# Fitting a helical minibinder to a bacterial peptide transporter protein

How can a small protein cover exposed hydrophobic side chains while also satisfying the charges around them? This site on a bacterial peptide ABC transporter substrate-binding protein poses that problem. A tryptophan and several aliphatic residues lie beside serines, threonines and a mixture of aspartates and arginines, and a 64-residue minibinder meets them with two helices.

Target sequence: MSRDFPERDWRLLRELKPIALDRLCQRTLGEVQALCADAGKTNHQRYLALWDMIRERDDELAGAFDDLRRSTAVWRLTAMRQLGVLTDDEFGRFSEEVRDSVLTAIEILGAARGGRSKRSKKE

Starting binder: QSKRLYAAAINLLRNAAEEVRELYEVILDGKATPREKREVRKQLRQFHKYFNAIEEYIREKAKQ

All structures and outcomes here are computed predictions, and none has been confirmed by experiment. Each design makes one change to the binder and is compared with the reference, the best design so far, beginning with the starting binder.

## Alanines facing the target's I108

What does A53G do in helix 2, where the alanine only grazes the target's I108, L109 and A112?

Prediction: The design ranks far worse, and the binder cannot be placed with confidence. Such light contacts hardly explain the drop. Glycine's flexibility may instead destabilize the helix.

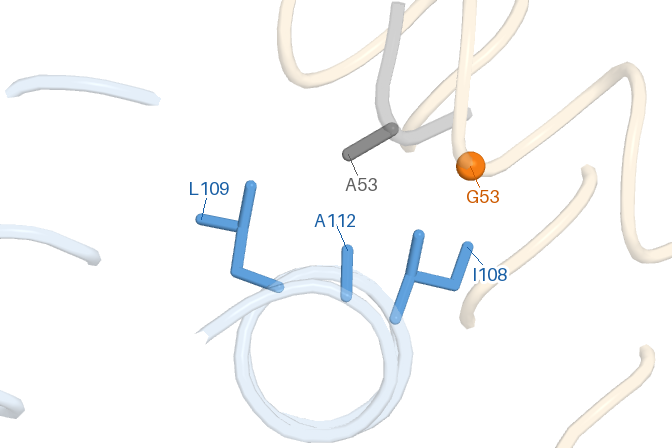
A53G laid onto the earlier design's pose, with the old side chain gray, the new residue orange and the target's I108, L109 and A112 blue. These views use one predicted model apiece and draw its polar contacts as dashes; a bond that most other predictions lack is treated as absent in the text.

How does A9L fare in helix 1, where the alanine lightly brushes the target's T104 and I108?

Prediction: It underperforms by a wide margin in silico and yields no reliable pose. Leucine probably needs more room than is available, so a light contact need not signal a cavity to fill.

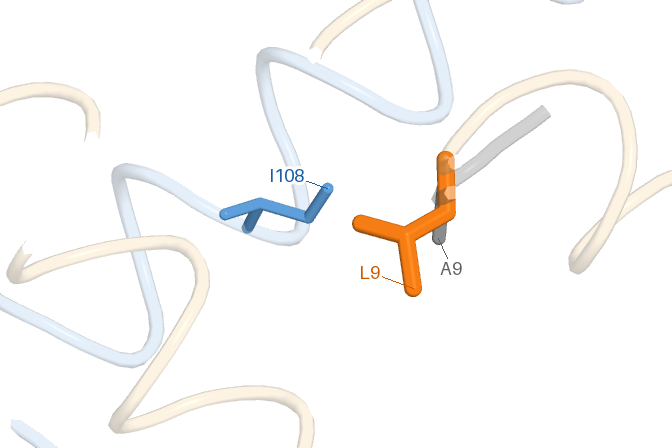
A9L beside the target's I108.

## Helix 2 opposite the target's R76

The binder's Q43 hydrogen bonds to the target's R76. What follows from Q43L?

Prediction: This design ranks far worse, leaving the binding mode uncertain. Leucine cannot accept a side-chain hydrogen bond and likely leaves the arginine facing a nonpolar group.

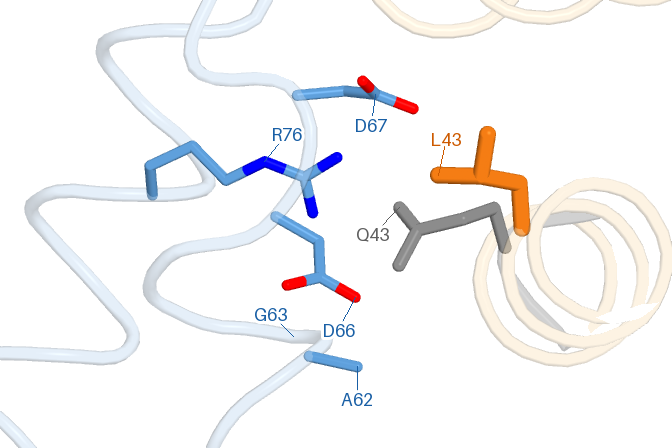
Q43L among the target's A62, G63, D66, D67 and R76.

What about Q43E, which turns that same partner of the target's R76 from an amide into a carboxylate?

Prediction: It ranks about level with the reference. E43 forms a salt bridge with R76, and the binder's E39 is no longer close to the like-charged target residue D66. Either polar group seems to serve the arginine, with no evident benefit from the charge. The reference keeps Q43.

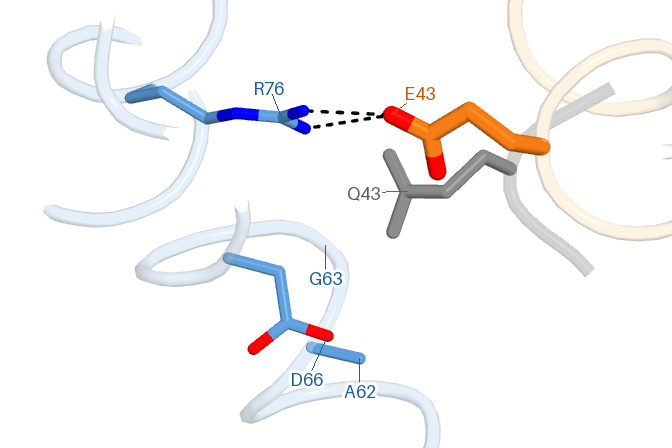
Q43E with the target's A62, G63, D66 and R76.

## The hydrophobic patch and its border

In helix 1, L12 nestles against the target's V74, W75, T104 and A105. What is the effect of L12N?

Prediction: The design falls far below the reference in rank, and no dependable complex emerges. A shorter, polar side chain presumably covers this patch poorly and is costly to remove from water.

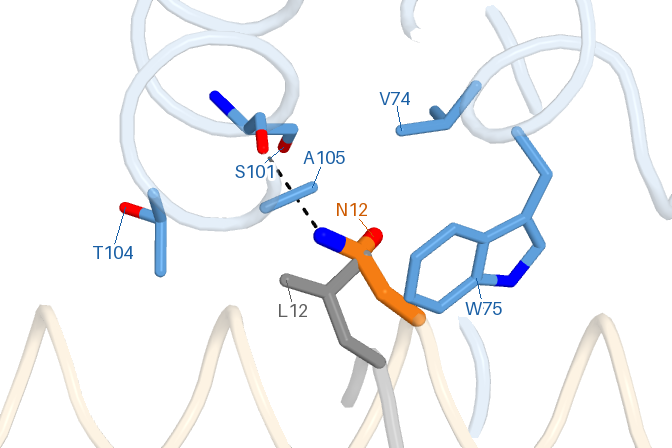
L12N facing the target's V74, W75, S101, T104 and A105.

Y57, late in helix 2, rests on the target's I108. How does Y57L compare?

Prediction: It underperforms heavily in silico, with no well-defined placement. Leucine is hydrophobic too, which suggests that the reach or broad face of the tyrosine ring matters here.

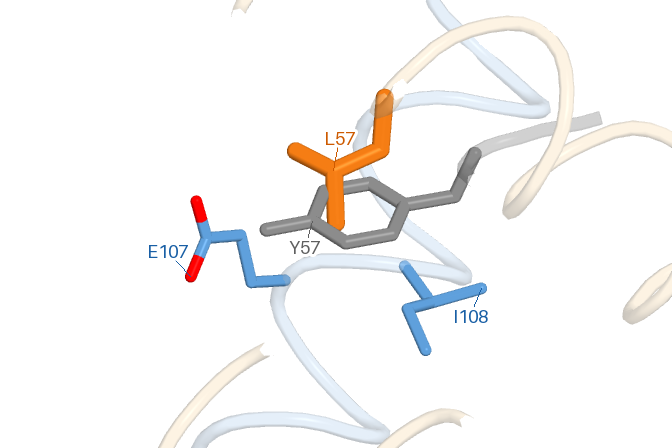
Y57L near the target's E107 and I108.

What happens with F47Q, at a helix 2 phenylalanine that lies against the target's W75?

Prediction: The ranking is far worse, and the docking becomes uncertain. Glutamine's flexible amide is probably a poor substitute for an aromatic ring next to the tryptophan.

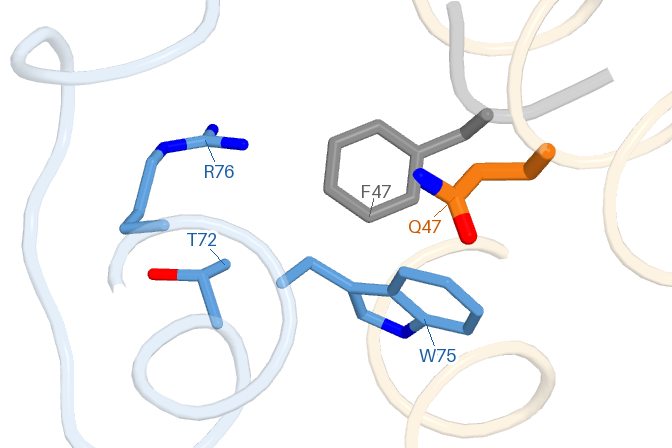
F47Q alongside the target's T72, W75 and R76.

The binder's E19 forms a salt bridge with the target's R69, touches its T72 and sits near its negative D67. What does E19D bring?

Prediction: The design ranks far worse and lacks a trustworthy pose. Aspartate keeps the charge but is one methylene shorter, so it may fall short of R69. Its lower helix propensity could also contribute.

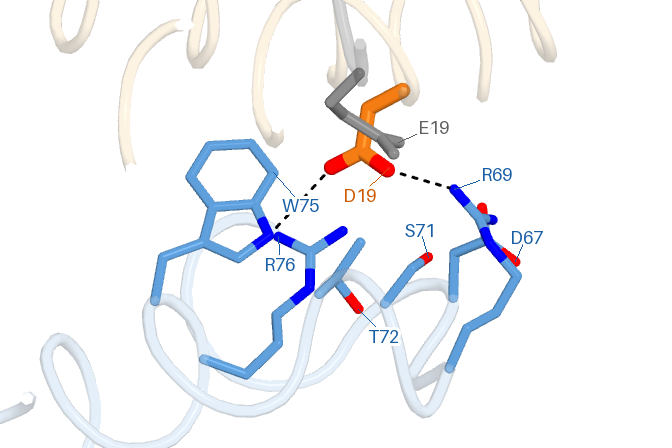
E19D with the target's D67, R69, S71, T72, W75 and R76.

Y50 in helix 2 leans on the target's W75 and L109. Where does Y50N rank?

Prediction: It ranks far below the reference, with no clear arrangement of the two chains. Asparagine is likely too small and polar to span those hydrophobic side chains.

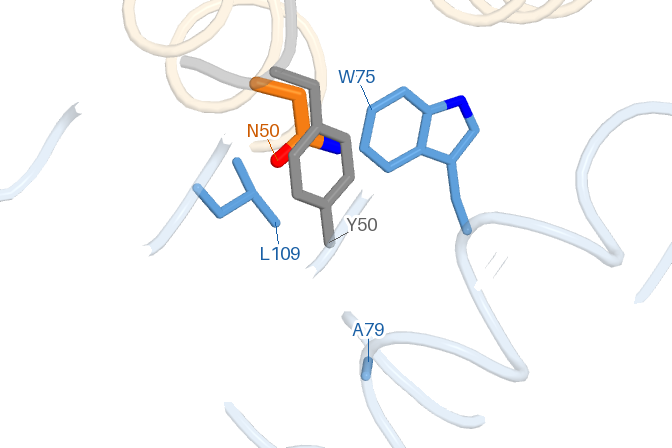
Y50N opposite the target's W75, A79 and L109.

## Both helices around the target's T104 and W75

The binder's A8 sets its methyl group against the target's T104. What comes of A8N?

Prediction: This design outperforms the starting binder in silico and becomes the reference. N8 keeps the contact with T104 and adds a hydrogen bond to it. Threonine offers both a methyl and a hydroxyl, so a compact polar partner plausibly suits it. Elsewhere, the binder's E19 is no longer close to the target's D67, which may ease repulsion.

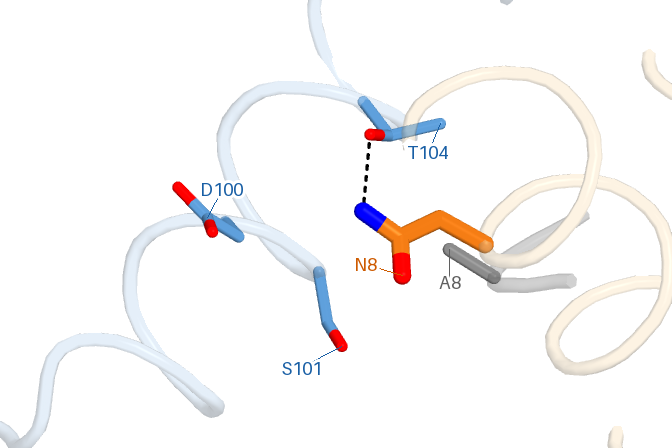
A8N next to the target's D100, S101 and T104.

With N8 carried forward, what does N15H do to an asparagine that hydrogen bonds to the target's W75 and S71 backbone?

Prediction: The design ranks far worse, and its position on the target is unresolved. Histidine can form hydrogen bonds too, but its rigid ring may be too bulky for this spot.

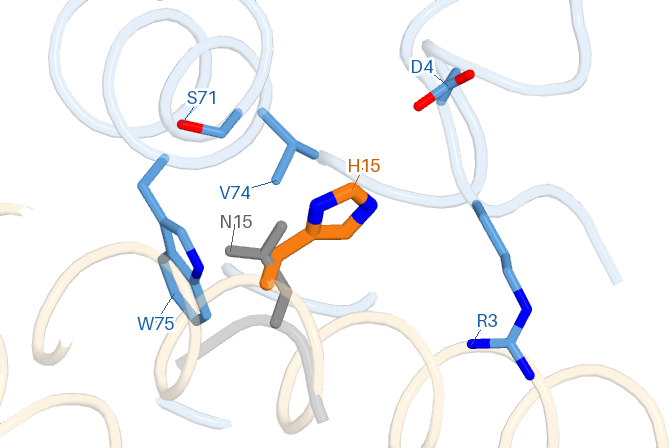
N15H amid the target's R3, D4, S71, V74 and W75.

How does Q43A fare, trimming the glutamine that hydrogen bonds to the target's R76?

Prediction: It greatly underperforms the reference in silico and gives no convincing pose. Alongside the leucine and glutamate designs, this suggests that position 43 needs a polar group able to reach the arginine.

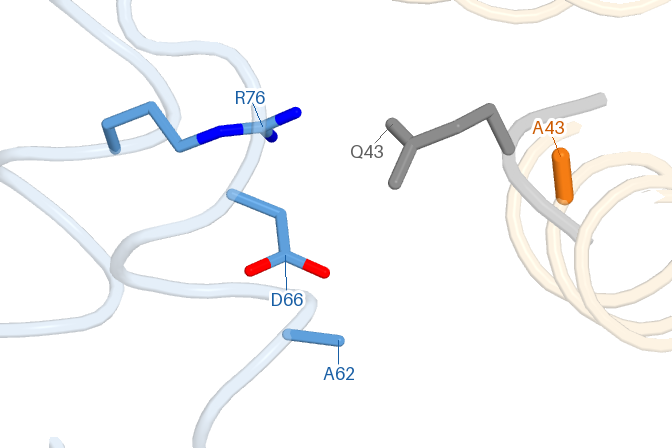
Q43A by the target's A62, D66 and R76.

What if Y50A puts a methyl group where the tyrosine meets the target's W75 and L109?

Prediction: The design ranks far worse and cannot be docked reliably. Alanine is nonpolar and favors helices, yet it fares poorly just as asparagine does, pointing to the missing ring as the likely common cause.

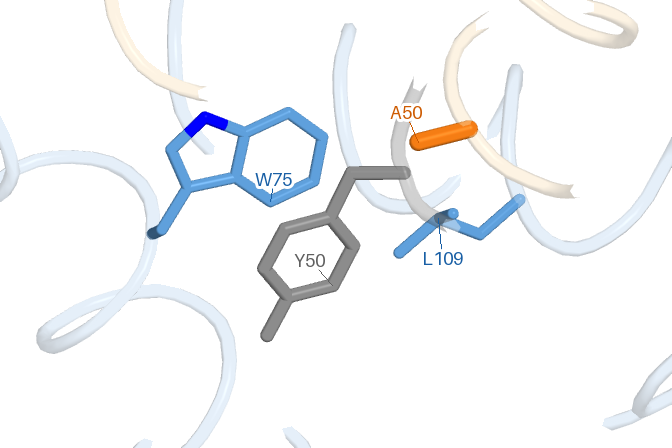
Y50A with the target's W75 and L109.

The binder's N8 both touches and hydrogen bonds to the target's T104. What is the result of N8L?

Prediction: It underperforms sharply in silico, without a settled binding mode. The lost hydrogen bond is unlikely to be the whole reason, since alanine also lacks it and still docks. Leucine's nonpolar bulk may fit badly by the target's D100 and S101. N8 stays.

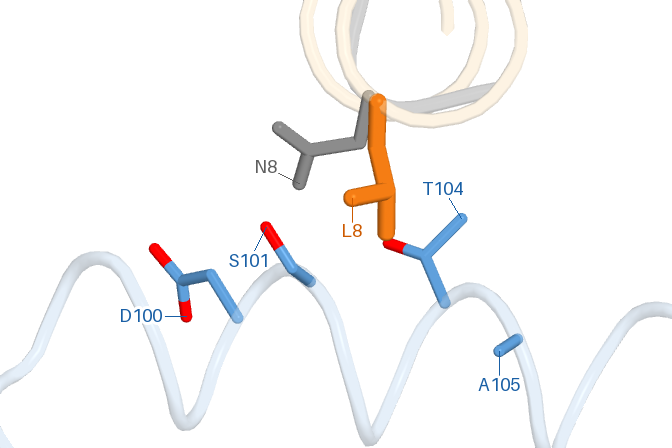
N8L laid onto the earlier design's pose, with the target's D100, S101, T104 and A105.

How does N15V compare, replacing the amide that bonds to the target's S71 backbone and W75 with a branched hydrocarbon?

Prediction: It ranks better and becomes the reference. V15 gives up those hydrogen bonds and sits against the target's V74 and W75. Other binder residues adjust: N8 touches the target's S101, the L12 backbone hydrogen bonds to W75, and Q43 bonds to the target's A62 backbone, while E19 loses a hydrogen bond to S71. Valine probably extends the hydrophobic contact while staying compact enough to fit where histidine may not.

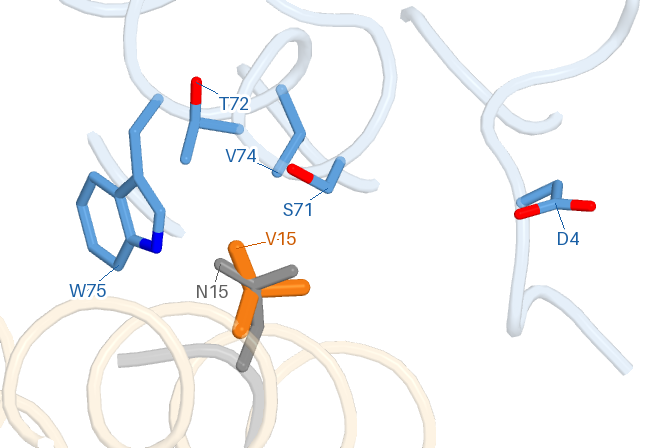
N15V among the target's D4, S71, T72, V74 and W75.

## The target's charged loop

With N8 and V15 in place, what does E22R do to a glutamate that forms a salt bridge with the target's R69?

Prediction: The design outperforms the reference in silico and replaces it. R22 forms a salt bridge with the target's D67 and lies against R69 despite their shared positive charge. The binder's E19 also comes close to D67 again. Arginines can stack, and the new pairing and packing plausibly outweigh these repulsions.

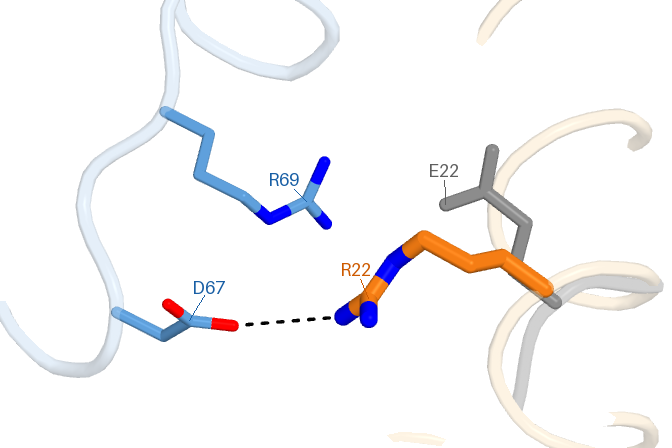
E22R beside the target's D67 and R69.

## The whole interface

The best design combines A8N, N15V and E22R. It ranks far better than the starting binder, and its interface is predicted with confidence.

Final binder: QSKRLYANAINLLRVAAEEVRRLYEVILDGKATPREKREVRKQLRQFHKYFNAIEEYIREKAKQ

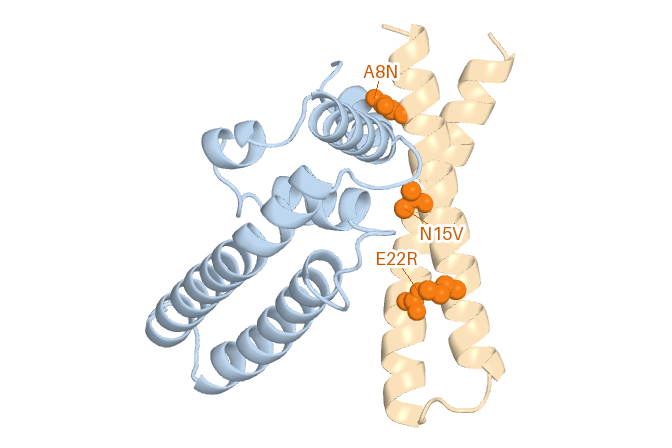
The final complex, with the target pale blue, the binder pale orange and the side chains that differ from the start as orange spheres.

What does this target want from a binder? The predictions favor a hydrophobic center around the target's W75, supplied by the binder's L12, a compact V15, the rings of F47 and Y50, and I54, which is never varied here. The binder's Y57 extends that cover over the target's I108.

Around the center, they favor polar side chains of suitable length: asparagine at 8 for the target's T104, glutamine or glutamate at 43 for its R76, glutamate at 19 for its R69, and arginine at 22 for its D67. They disfavor replacing the aromatic rings with smaller groups, a polar residue such as asparagine at 12, a shorter acid at 19, and leucine or alanine at 43. They also argue against leucine at 8 or 9, histidine at 15 and glycine at 53.